User: What surface does this nanobody cover on its target, a hemerythrin-like domain-containing protein from Sphingobacterium?

Target: MEKFEDQWQDDDADVGRKVREATFNDEEIGRLREKLKSLLVKFAEHKLIEGELYPFFRDQKVQEEYDHTVLLIEKRHAEIKELFSVKDN

Starting nanobody: EVQLVESGGGLVQPGGSLRLSCAASGFDFMFYDMSWVRQAPGKGLEWIGRISFLDKTWYNPSLKSLVTISRDNSKNTLYLQMNSLRAEDTATYYCATPARPMHELTTLDYWGQGTTVTVSS

Advisor: It covers a helical surface, where the target's nonpolar F24, L36 and I73 lie among charged residues such as R33 and K81, and a strand region that includes L53, Y54 and P55. Structures and outcomes alike are computed, so every ranking reflects a prediction rather than an experiment. Numbering runs sequentially along each chain, without an antibody scheme.

User: Taking the start as the incumbent, the design to beat, what does the swap D28S do?

Advisor: It ranks worse. In the binder's CDR1, D28 rests against target H77 and forms a salt bridge with K81. The serine candidate has no reliable pose, but losing that charge pair is a plausible cost.

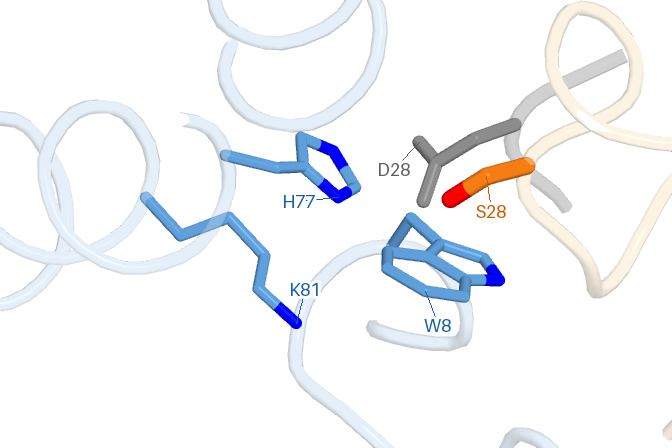
D28S near target W8, H77 and K81, with the old side chain gray, the new one orange and target residues blue. Throughout, dashed lines are the polar contacts of just the one model drawn; the discussion ignores those that don't recur across predictions.

User: What about M30E?

Advisor: This swap is predicted to destabilize the complex. M30 in CDR1 touches target T23, F24 and R33, with a backbone hydrogen bond to R33. Glutamate's placement is uncertain, though its charge probably suits the T23 and F24 patch less than methionine's greasy chain does.

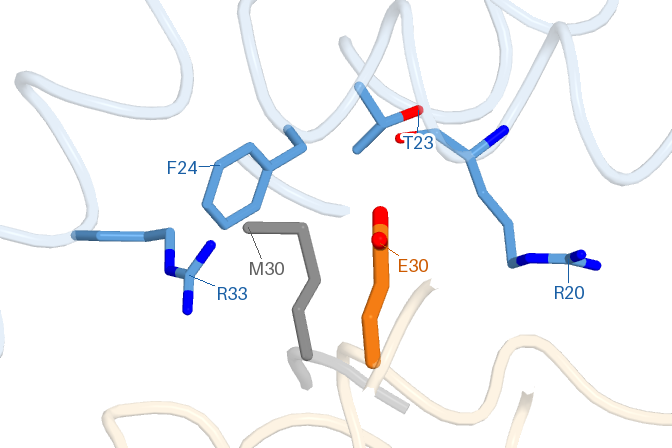
M30E beside target R20, T23, F24 and R33.

User: How does Y32R fare?

Advisor: It ranks about level, so the incumbent stays. Neither side chain at this CDR1 position keeps a steady hold on the target. Contacts appear elsewhere, from binder E104, L105 and T106 to target Y66, K47 and Y54 respectively, without lifting the ranking.

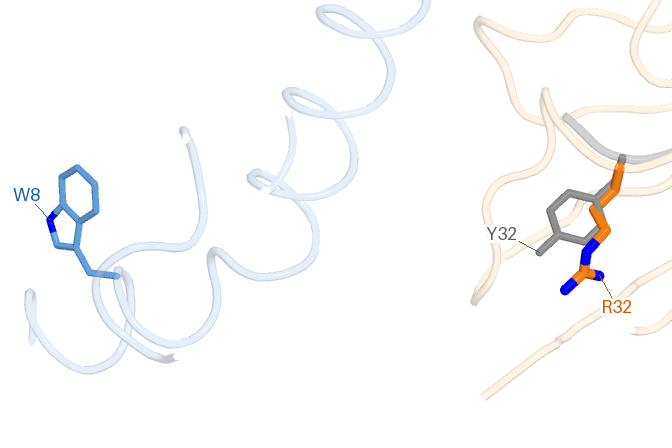
Y32R with target W8.

User: And F31S?

Advisor: The candidate underperforms in silico. The ring of F31 in CDR1 nestles among target T23, I29, I73 and H77. No trustworthy pose emerges with serine, which is presumably too small and polar to fill that space.

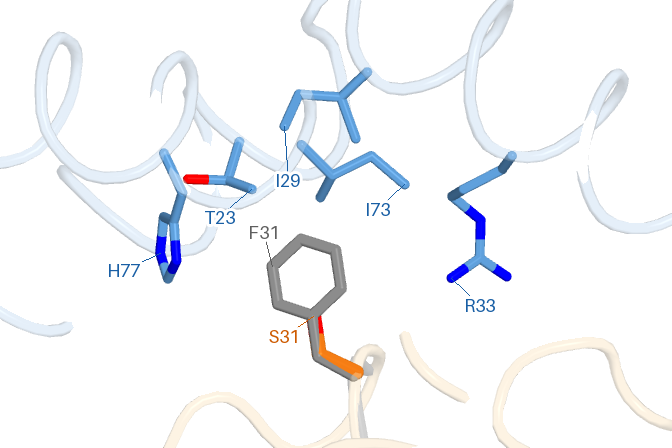
F31S laid onto the incumbent's pose, among target T23, I29, R33, I73 and H77.

User: What happens with M30D?

Advisor: It ranks worse. Aspartate cannot be placed with confidence where methionine meets target T23, F24 and R33. Both acids fall short despite the positive R33 nearby, suggesting that nonpolar contact matters more here than a possible charge pair.

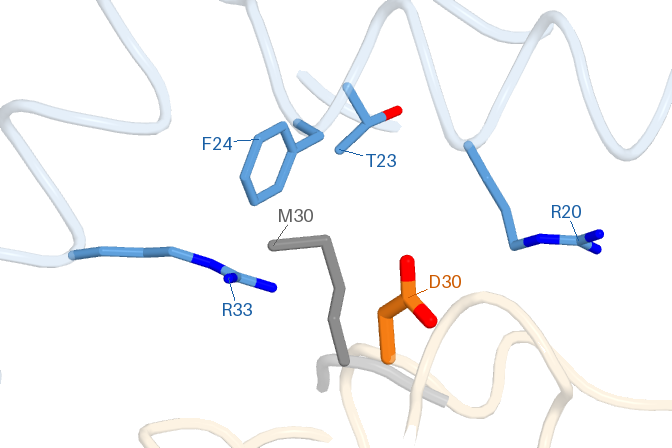
M30D beside target R20, T23, F24 and R33.

User: How about L54Q?

Advisor: The prediction is a less stable complex. L54 in CDR2 lies against target L36, R33 and K37. The glutamine pose is unresolved, but an amide may be a poorer partner for the target's leucine and the hydrocarbon stems of its arginine and lysine.

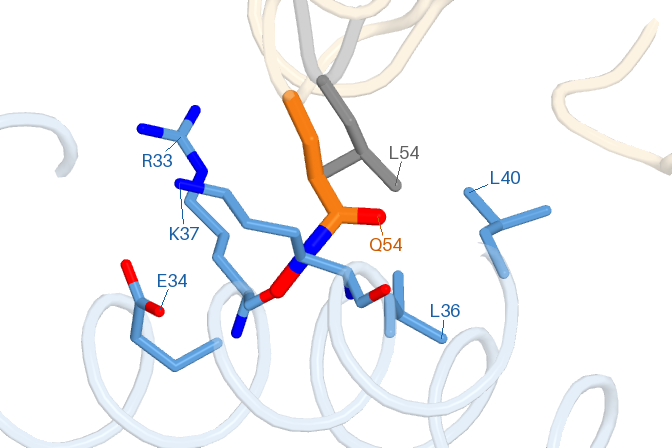
L54Q with target R33, E34, L36, K37 and L40.

User: What does W58Y do?

Advisor: It ranks better and becomes the incumbent. W58 in CDR2 contacts target H46, L53 and P55, whereas the smaller tyrosine keeps only L53 in this model. Elsewhere, binder D55 gains a salt bridge to target R33, and binder F31 loses touch with target I29. The loop may settle more favorably around a smaller ring, but the contacts alone do not establish why.

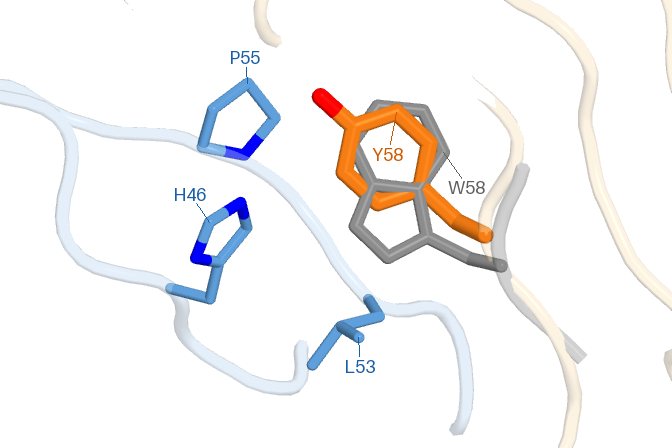
W58Y against target H46, L53 and P55.

User: And L105R?

Advisor: This candidate outperforms the incumbent in silico, so W58Y+L105R carries forward. L105 in CDR3 leans on target I49 and Y54. Arginine keeps I49, drops Y54 and brings its positive charge close to target K47. Like charges normally repel, so these contacts do not explain the gain.

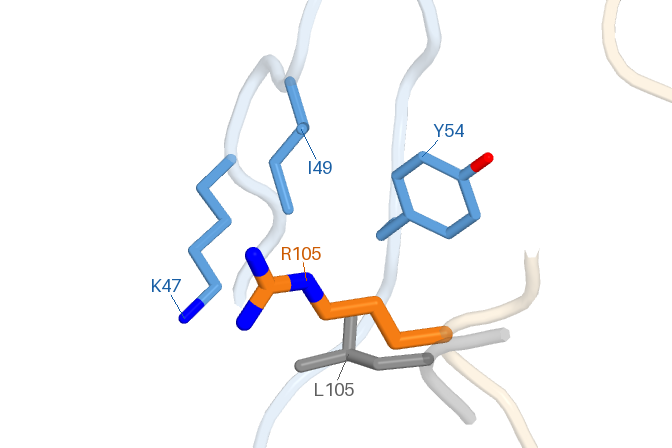
L105R near target K47, I49 and Y54.

User: How does D55E compare?

Advisor: The ranking is essentially unchanged, and the swap is not kept. D55 in CDR2 forms a salt bridge with target R33, while the longer glutamate only grazes R33 and K37. That bridge apparently contributes little.

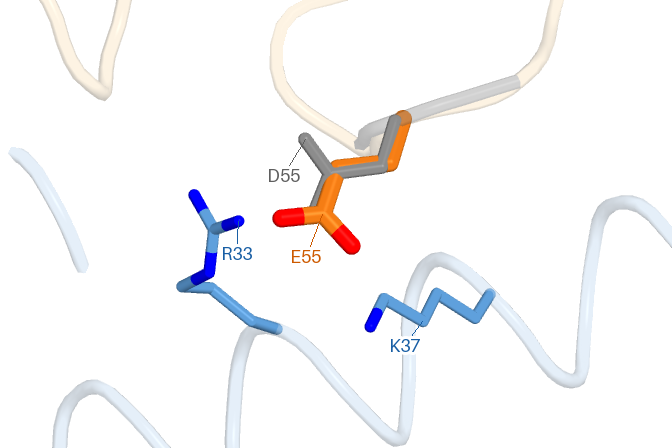
D55E with target R33 and K37.

User: What does F31S do in this incumbent?

Advisor: It ranks far worse. Here binder F31 again meets target T23, I29, I73 and H77, and the serine candidate has no dependable pose. A loss in both backgrounds points to this ring as an anchor.

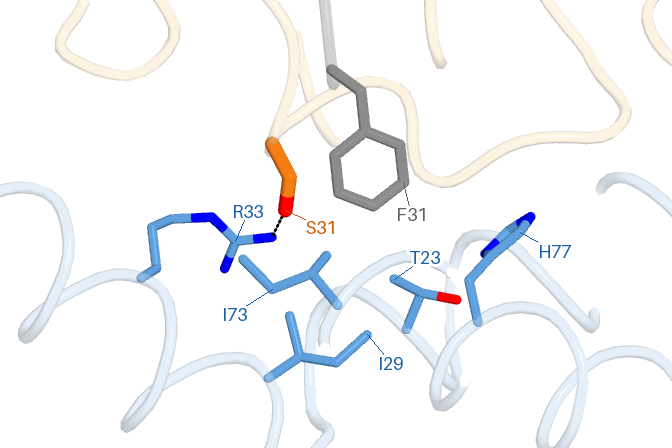
F31S among target T23, I29, R33, I73 and H77.

User: What about R50L?

Advisor: It is predicted to destabilize the complex greatly. R50 in CDR2 donates a hydrogen bond to the backbone of target L53 and lies against Y54. Leucine makes no lasting contact, probably because it lacks both arginine's reach and its hydrogen bond donors.

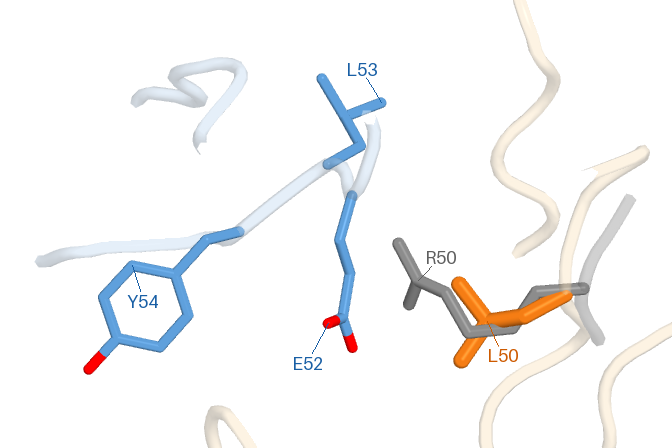
R50L beside target E52, L53 and Y54.

User: And L54E?

Advisor: It underperforms by a wide margin in silico. The swap removes the leucine that fits against target R33, L36 and K37, and glutamate's position is uncertain. Together with L54Q, this suggests that the site needs nonpolar packing, however inviting its positive charges look for an acid.

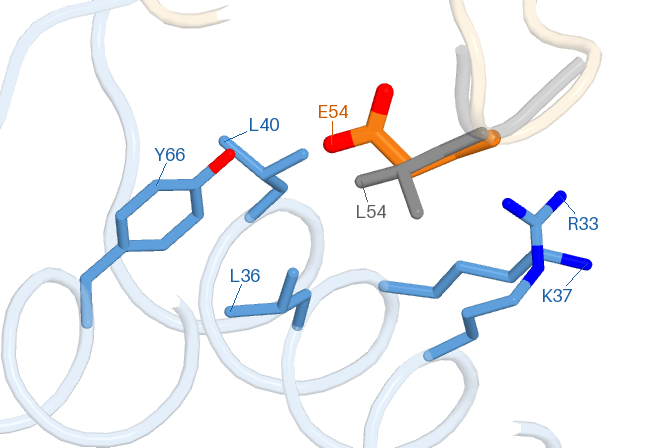
L54E laid onto the incumbent's pose, with target R33, L36, K37, L40 and Y66.

User: How does M102H fare?

Advisor: It ranks worse than the incumbent. M102 in CDR3 lies across target V70, I73 and E74. Histidine keeps V70 and E74 and adds a hydrogen bond to E74, but loses I73. The new bond seemingly cannot repay the loss of methionine's flexible, nonpolar fit.

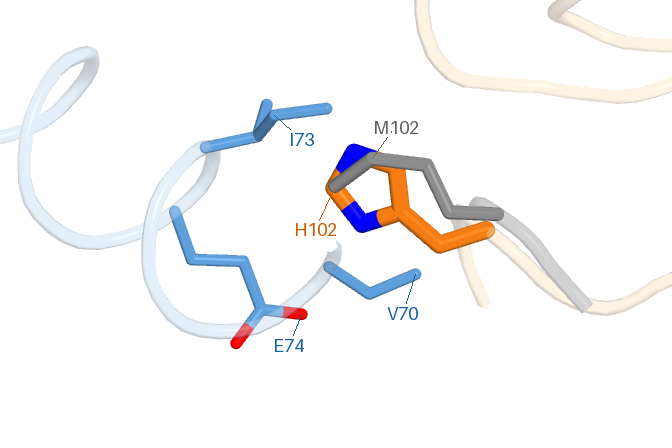
M102H against target V70, I73 and E74.

User: What happens with R50H?

Advisor: Destabilization is predicted. Histidine still touches target Y54, but arginine's hydrogen bond to the L53 backbone disappears and the pose shifts. Keeping Y54 may be why it costs less than leucine, while both results argue for the backbone bond.

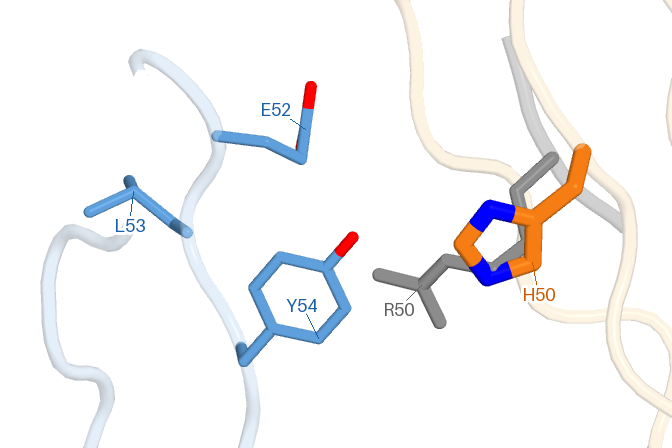
R50H beside target E52, L53 and Y54.

User: How about F31W?

Advisor: This candidate underperforms in silico. Tryptophan retains phenylalanine's contacts with target T23, I29, I73 and H77 and adds a hydrogen bond to H77. However, neighboring binder M30 loses its packing against target F24 and R33, so the bulkier ring may fit at its neighbor's expense.

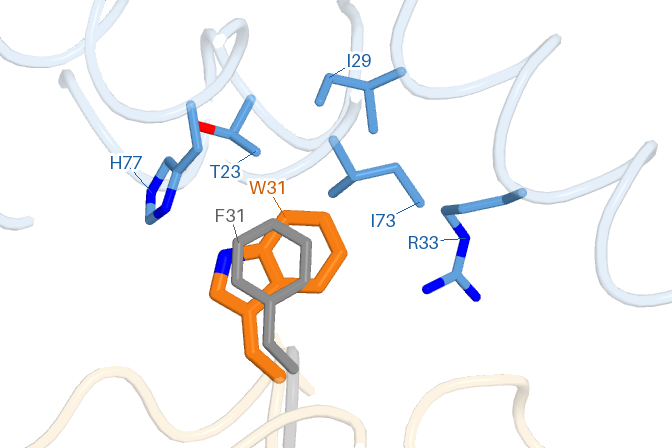
F31W among target T23, I29, R33, I73 and H77.

User: What does E104L do?

Advisor: It is predicted to stabilize the complex and joins the incumbent. E104 in CDR3 touches only target P55, while leucine also reaches F57 and Y66. A nonpolar side chain likely suits this cluster of rings better than a charged one. The salt bridge from binder D55 to target R33 is lost, another hint that it is dispensable.

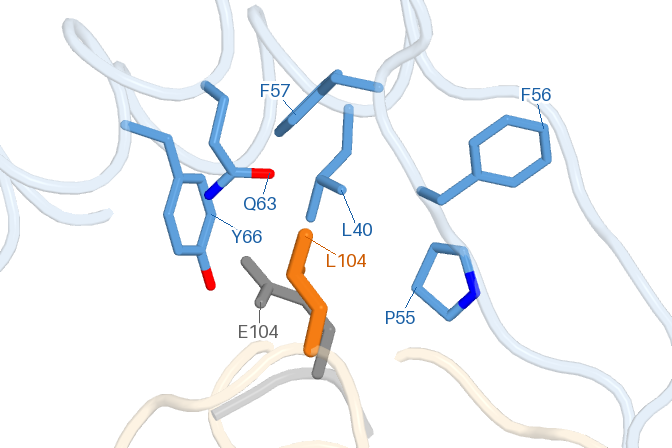
E104L with target L40, P55, F56, F57, Q63 and Y66.

User: And H103R?

Advisor: It ranks about the same, leaving the incumbent in place. Although this CDR3 position sits between interface residues, neither histidine nor arginine engages the target consistently, which probably accounts for the tie.

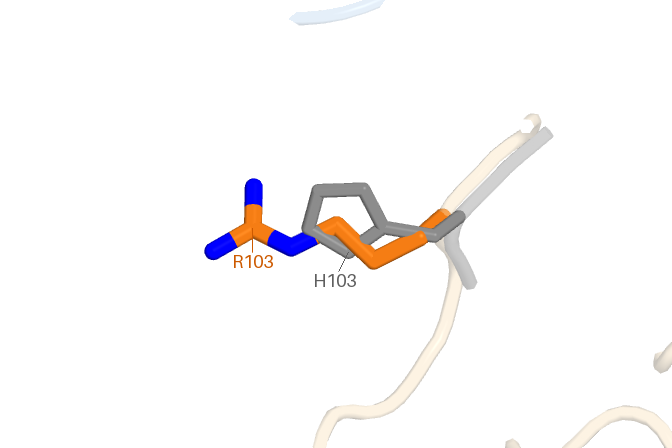
H103R, with no target residue close enough to draw.

User: Which design ranks best overall?

Advisor: W58Y+L105R+E104L, which ranks far better than the start and has a confidently predicted interface.

Its sequence: EVQLVESGGGLVQPGGSLRLSCAASGFDFMFYDMSWVRQAPGKGLEWIGRISFLDKTYYNPSLKSLVTISRDNSKNTLYLQMNSLRAEDTATYYCATPARPMHLRTTLDYWGQGTTVTVSS

In this model, binder Y58 contacts target H46, L53 and P55, and binder R105 contacts target I49 and Y54, so the contacts lost when those swaps first appear are present again. Binder T106 also makes a backbone hydrogen bond to target Y54.

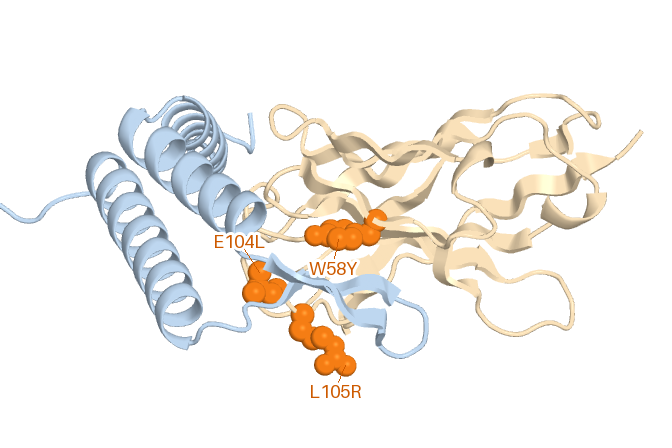
The whole final complex, with the target pale blue, the binder pale orange and the side chains of W58Y+L105R+E104L as orange spheres.

User: What does this target want from a binder?

Advisor: On the helices, the predictions favor nonpolar side chains of fitting size: binder M30 against target T23 and F24, F31 between target I29 and I73, L54 on target L36, and M102 across target V70 and I73. They also favor an acid at binder position 28, opposite target K81.

Around the strands, they favor binder R50 bonding to the target's L53 backbone, tyrosine over tryptophan at 58, and leucine at 104 against target P55, F57 and Y66. Arginine outranks leucine at binder position 105, for unclear reasons.

The predictions argue against acids at binder positions 30 and 54, glutamine at 54, serine at 28, shrinking or enlarging F31, and shortening R50. An added hydrogen bond does not pay at 31 or 102, where packing is lost along with it, and the swaps tried at 32, 55 and 103 make little difference.